# Side-chain changes in a nanobody against cyanophage Pam3 gp18

The target was a cyanophage baseplate Pam3 plug gp18 domain-containing protein.

Target sequence: MLQIPLKNLPSQEFQVVLDNQNCTIFVYWRFGLMFLDLTVGDNVVCRGAICRNGASITQFPSLYFRGSLHFWDTQGNQKSPQWDGLADRYVLLYLSEGEEVPLALQY

Starting nanobody, numbered sequentially along the chain: QVQLQESGGGLVQAGGSLRLSCAASGNVESTLYFGWYRQAPGKEREFVAAITSGGGTNYADSVKGRFTISRDNAKNTVYLQMNSLKPEDTAVYYCASGFNSYWGQGTQVTVSS

Folding the sequences together gives this model.
């Protein structure tokens, strides 16, 4: 499990390598919600996935992405991430394939 | 499995300072996140401060500017420096990790006027 660092920005796109997967992550704020797009290599895994607290952002298994992405509200209030707290309050986490998923990150 | 042990609580006069420590042992890979919470008698447990492995910190409004959370990754220890203490800060202080799945036993902080 590792933390993917984010900035307090309403929109950001970056590349990160997760267990030898070349990921492009785009997180953006629209209509009062955070959304996430994930691309692995040239393959789109998801677009417009809603970022909620705890639950896996990629709701369904994909042939192109191993592991899972989660947001956690570090204040323990189970709030969905807000763009102005992405650097400190709301953390983006990557769990490796086969890693035990903590209960707090299942819902 | 992570075990958490708080220390550094005690009795202090208003305006004084204390430094709390929380030592983590066992499966320390679950220590990406540490939180401090407190519970006064007859009240719900409330959030105080949090720190992540990336170094991001945040605080409850009631403690901003007075309390500082920090961590020593070499010791797997998180600290809460509490300055300008008030009687309202009197509580049992708890350390949490593993996304609030693991809690310490708590340490009593008593602030006298």
């Amino acid at each position: 499990m590792l933390q993917i660092p984010l900035k307090n920005l309403p929109s950001q796109e970056f590349q990160v390598v997760l267990d030898n997967q070349n990921c492009t992550i785009f997180v953006y704020w629209r209509f009062g919600l955070m959304f996430l797009d994930l691309t692995v290599g040239d393959n789109v895994v998801c677009r417009g996935a809603i970022c909620r607290n705890g639950a896996s952002i990629t709701q369904f298994p994909s042939l192109y992405f191993r592991g899972s992405l989660h947001f956690w509200d570090t204040q323990g209030n189970q709030k969905s991430p807000q763009w102005d707290g992405l650097a400190d309050r709301y953390v983006l986490l990557y769990l490796s394939e086969g890693e035990e998923v903590p209960l707090a990150l299942q819902y | 499995q992570v075990q958490l042990q708080e220390s550094g609580g005690g009795l202090v006069q208003a305006g004084g300072s204390l430094r709390l420590s929380c030592a983590a042992s066992g499966n320390v890979e679950s220590t990406l996140y540490f939180g401090w919470y407190r519970q006064a008698p007859g009240k719900e447990r409330e959030f105080v401060a949090a720190i992540t492995s990336g170094g991001g910190t945040n605080y409850a409004d009631s403690v901003k500017g007075r309390f500082t959370i920090s961590r020593d990754n070499a010791k797997n220890t998180v600290y809460l420096q509490m300055n300008s203490l008030k009687p309202e800060d009197t509580a049992v202080y708890y350390c949490a990790s593993g996304f609030n799945s693991y809690w310490g036993q708590g340490t009593q902080v008593t602030v006298s006027s």

All structures and binding outcomes here were predicted by computation, and none was measured.

## Y59H

Predicted affinity following Y59H turned out about the same, so the starting nanobody remained the parent, the best design so far. Y59, in CDR2, had only grazed target Q75, and histidine made no lasting contact. Elsewhere, binder N100 met target W72, while binder N58 lost its hydrogen bond to the target's D88 backbone.

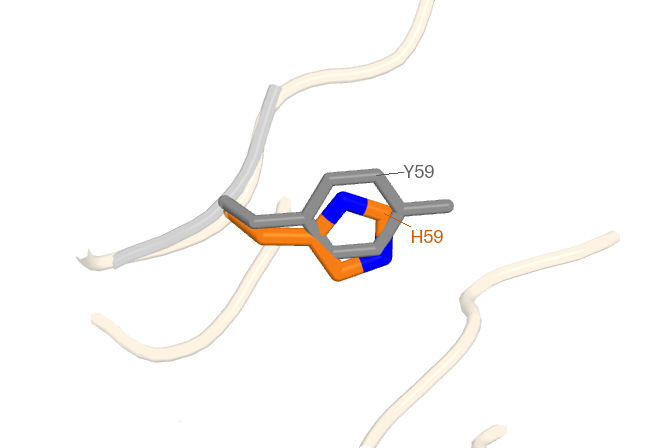
Y59H is shown with the old side chain in gray and the new in orange, with no target residue (blue in the close-ups) near enough to draw. In every panel, a dashed line is a polar contact in that particular model; only those that persist from model to model count as bonds in the text.

## A50H

With A50H, modelled binding deteriorated sharply against the parent, and the change was dropped. The small methyl group of A50, in CDR2, had rested against target T74. The histidine design could not be placed on the target with confidence, so its contacts were unknown. An imidazole ring was plausibly too large for this spot.

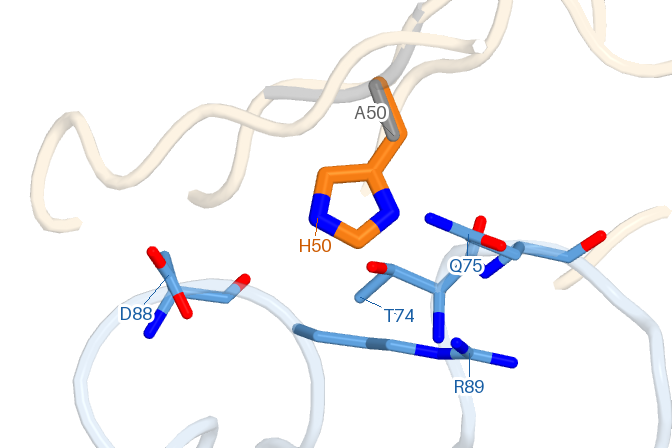
A50H is laid onto the parent's pose, beside target T74, Q75, D88 and R89.

## N58H

The predicted verdict on N58H was weaker binding, and the parent stayed. N58, in CDR2, had hydrogen-bonded to target T74, Q75 and the D88 backbone. Histidine kept the backbone bond, formed another to target Q3, and lay against Q3, A87, D88 and V91.

However, the pose shifted. Although binder Y33 and T52 gained packing with target W72 and Q3, respectively, framework Y37 lost its bond to the target's Q75 backbone and binder A50 left T74. The new contacts apparently could not repay the loosened hold on T74 and Q75.

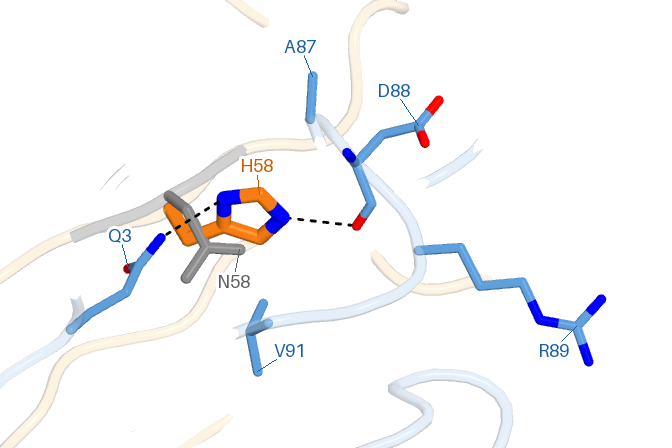
N58H is shown with the old binder laid onto the new pose, near target Q3, A87, D88, R89 and V91.

## N58S

Changing the same residue to serine, N58S, brought a decline in computed binding and was not kept. Serine only brushed target T74, Q75, D88 and R89, without asparagine's hydrogen bonds. Together with the histidine result, this suggested that the position needed both the reach and the donor and acceptor groups of asparagine's amide.

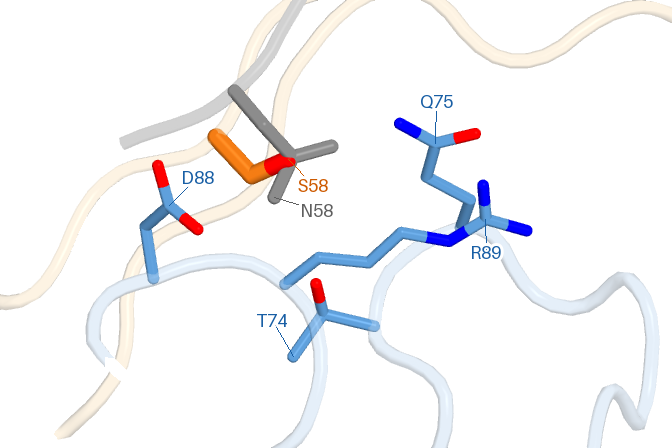
N58S is shown with target T74, Q75, D88 and R89.

## T52D

Expected affinity following T52D was lower, so the parent was retained. T52, in CDR2, had hydrogen-bonded to target Q3 and touched V91. Aspartate kept the bond and leaned on Q3 but gave up V91, while binder N58 gained packing with target D88. Trading a nonpolar contact for a negative charge near valine and the acidic D88 was probably unfavorable.

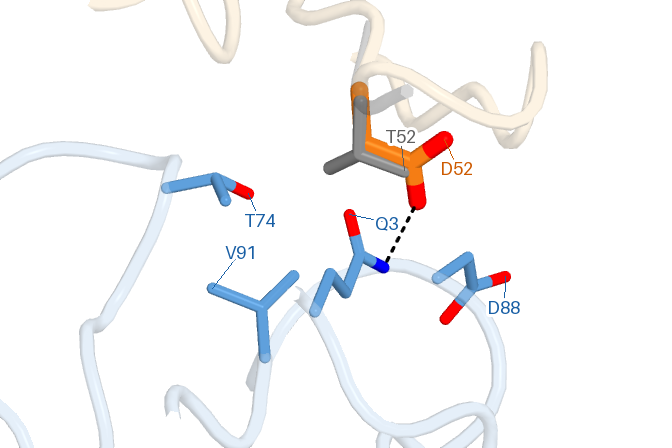
T52D is shown with target Q3, T74, D88 and V91.

## A50L

With A50L, predicted binding fell far below the parent's, and alanine stayed. Leucine reached target W72 as well as T74, but its neighbors paid a price. Binder Y33 lost both its packing and its backbone hydrogen bond with T74, and binder T52 lost its bond to target Q3. New contacts from binder Y33 to W72 and N58 to D88 did not compensate. As with histidine, extra bulk seemed to crowd a close fit.

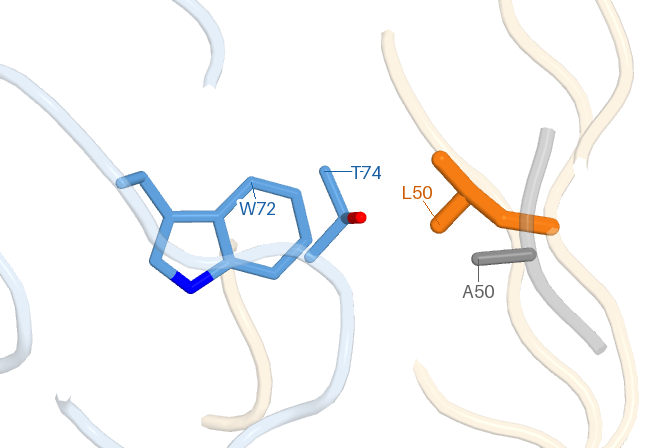
A50L is shown with target W72 and T74.

## G56S

The computed verdict on G56S was steady binding, and it was not adopted. G56, in CDR2, had skimmed target A87, and serine made only glancing contact with A87 and D88. Binder N58 again lost its bond to the target's D88 backbone, at no evident cost.

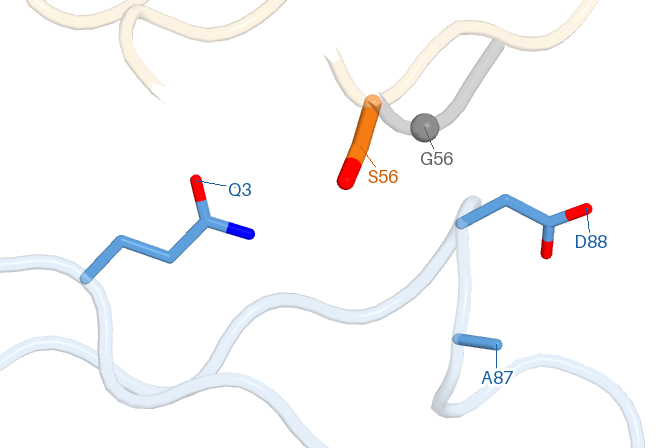
G56S is shown with target Q3, A87 and D88.

## G56Y

Introducing G56Y led to a decline in modelled binding, leaving the parent in place. Tyrosine settled against target Q3, which glycine had not reached, but the pose moved and binder N58 lost its hydrogen bond to target T74. The site had tolerated serine but seemingly could not fit a large ring without displacing the binder.

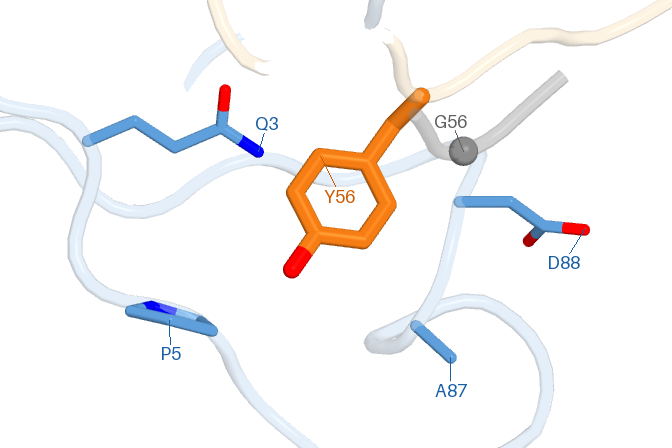
G56Y is shown with target Q3, P5, A87 and D88.

## G54D

Predicted affinity following G54D was essentially unchanged, and glycine was kept. This CDR2 residue had hydrogen-bonded to target Q3 through its backbone. Aspartate also bonded to Q3, so the added carboxylate brought no new partner.

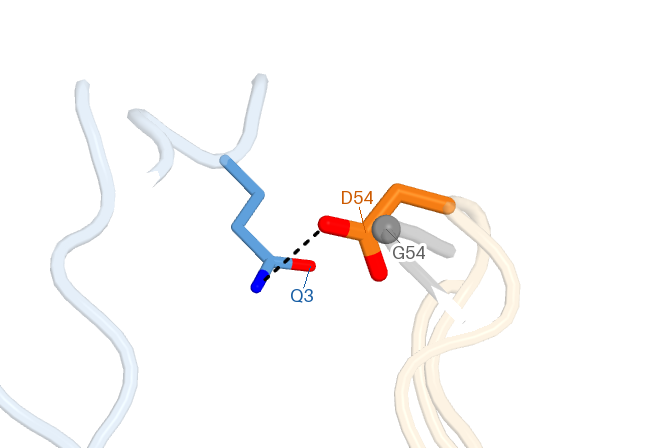
G54D is shown with target Q3.

## S53G

With S53G, computed binding held steady, and the parent stood. S53, in CDR2, had hydrogen-bonded to target Q3, whereas glycine hardly met it. That bond appeared dispensable, perhaps because binder T52 and G54 also offered partners for the glutamine.

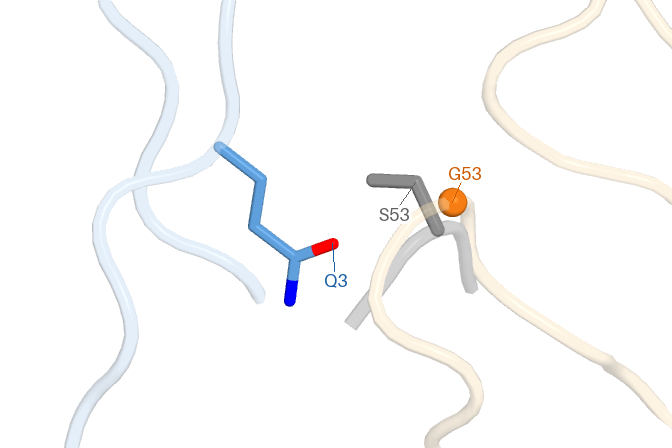
S53G is shown with target Q3.

## L32F

The predicted verdict on L32F was improved binding, and this design became the parent. L32, in CDR1, had contacted only target M1. Phenylalanine spread across M1, Q3 and L93, and its broad ring likely covered the nonpolar methionine and leucine more fully. The gain came despite the loss of binder N58's bond to the target's D88 backbone.

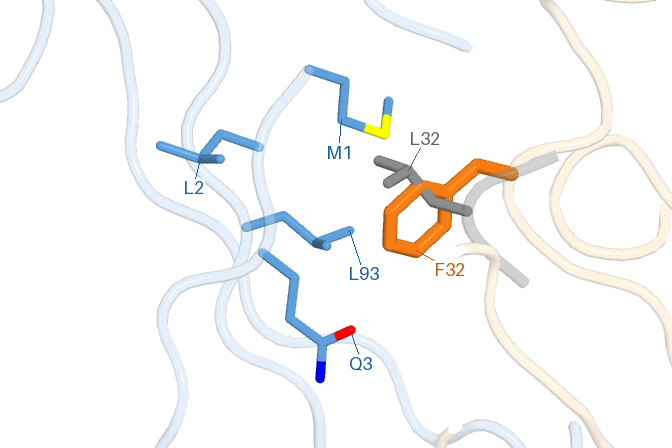
L32F is shown with target M1, L2, Q3 and L93.

## T31F

Adding T31F to the L32F parent made no clear difference to expected binding, and it was set aside. Neither threonine nor phenylalanine at this CDR1 position held any contact with the target, although binder Y33 gained one with target W72. The ring that had helped next door found nothing to cover here.

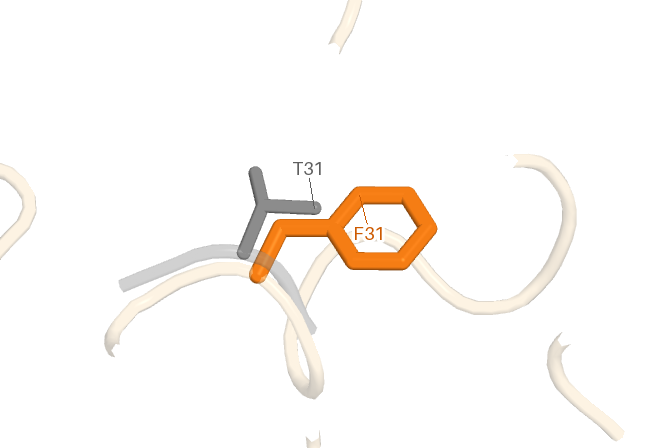
T31F is shown with no target residue near enough to draw.

## F99V

Modelled affinity following F99V turned out about level, so phenylalanine stayed. F99, in CDR3, had nestled among target M1, W72, L93, P102 and L105. Valine preserved this hydrophobic packing except at L93.

Elsewhere, binder Y33 met target W72, and binder S53 and N58 gained hydrogen bonds to target Q3 and the D88 backbone, respectively. Binder Y37 lost its bond to the target's Q75 backbone, and binder A50 lost touch with T74. These shifts may have balanced out, and the patch evidently tolerated a smaller nonpolar side chain.

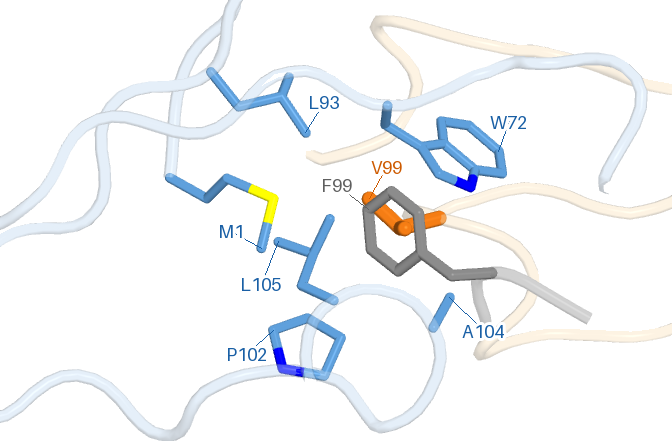
F99V is shown with target M1, W72, L93, P102, A104 and L105.

## T52L

With T52L, predicted binding improved over the parent, and the change was carried forward to give L32F+T52L. In the parent, threonine had hydrogen-bonded to target Q3. Leucine gave up that bond and fitted against target V91, while binder Y33 gained contact with target W72 and framework F47 with T74.

Aspartate at this position had kept the bond, lost V91 and fared worse. The pair suggested that nonpolar contact with the valine was worth more here than a hydrogen bond.

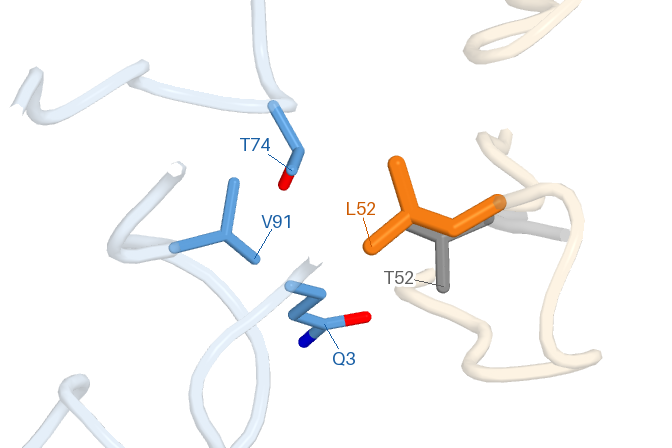
T52L is shown with target Q3, T74 and V91.

## F99Y

The computed verdict on F99Y was much weaker binding, and it was rejected. Tyrosine touched the same target residues as phenylalanine, and the only loss was between binder F47 and target T74, so the contacts did not explain the size of the drop. Since valine had been tolerated, one possibility was that the added hydroxyl sat in a tight, greasy patch without a hydrogen-bond partner.

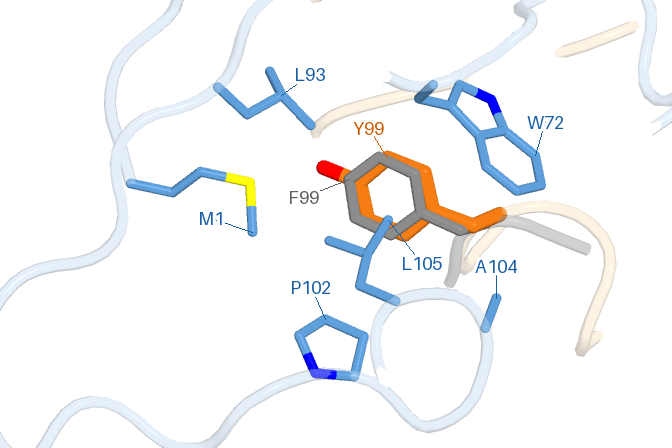
F99Y is shown with target M1, W72, L93, P102, A104 and L105.

## G56T

Introducing G56T brought an improvement in predicted binding, making L32F+T52L+G56T the parent. Glycine had held no stable contact in the previous parent. Threonine hydrogen-bonded to target Q3 and rested against D88, and binder F32 gained contact with target L2.

Threonine's hydroxyl and methyl groups may have supplied both polarity and packing without tyrosine's bulk. Serine had been neutral, but it was tested while binder T52 still bonded to Q3, so the advantage could also have depended on T52L freeing that partner.

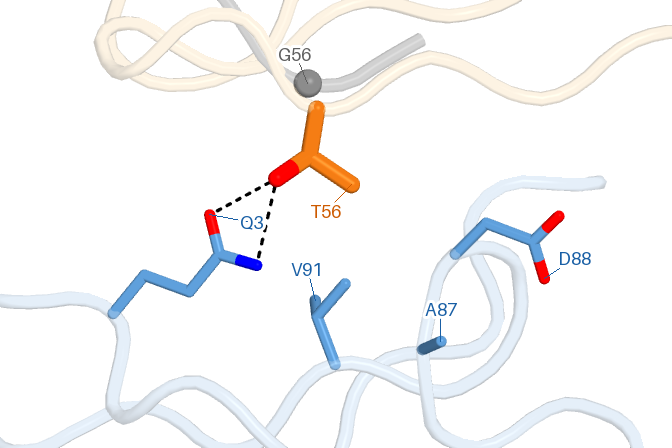
G56T is shown with target Q3, A87, D88 and V91.

## Y59G

Expected affinity following Y59G was about the same, and the parent was kept. Tyrosine and glycine each made only faint contact with target Q75. As with histidine earlier, this side chain seemed to matter little to the interface.

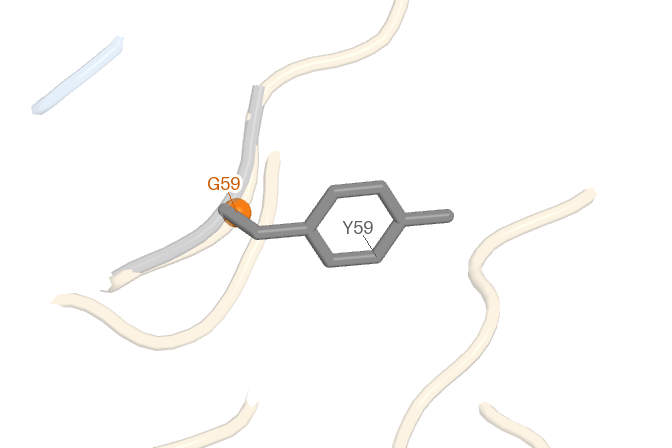
Y59G is shown with no target residue near enough to draw.

## The resulting design

The best design overall was L32F+T52L+G56T. It was predicted to bind far better than the starting nanobody, with a confidently modelled interface.

Its sequence: QVQLQESGGGLVQAGGSLRLSCAASGNVESTFYFGWYRQAPGKEREFVAAILSGGTTNYADSVKGRFTISRDNAKNTVYLQMNSLKPEDTAVYYCASGFNSYWGQGTQVTVSS

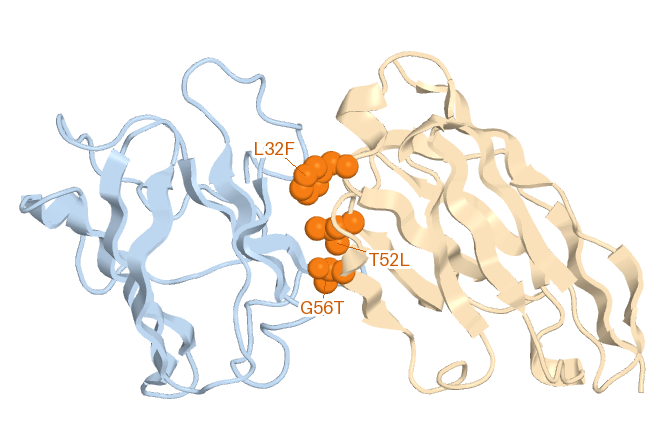
The whole final complex is shown with the target in pale blue, the binder in pale orange and the side chains that differ from the start as orange spheres.

## What this target wants from a binder

The predictions favored nonpolar cover over the target's hydrophobic surface. Binder F32 lay across target M1, L2 and L93, binder F99 engaged M1, W72, L93, P102 and L105, and binder L52 sat against V91 and Q3. Position 32 did better with an aromatic ring and position 52 with leucine, while position 99 accepted phenylalanine or valine.

They also favored a close fit around the target's T74–Q75 loop. Binder Y33 and Y37 hydrogen-bonded to its backbone, F47 and the small A50 fitted against it, and N58 bonded to Q75 while contacting target D88 and R89. Nearby, binder position 56 suited threonine, small and polar enough to bond to target Q3 and rest on D88.

The changes to avoid, by these predictions, were bulk at binder position 50, tyrosine at 56 or 99, aspartate at 52, and histidine or serine in place of N58. The changes tried at 31, 53, 54 and 59 made little difference. Added contacts did not help when they came at the expense of the hold on target T74 and Q75.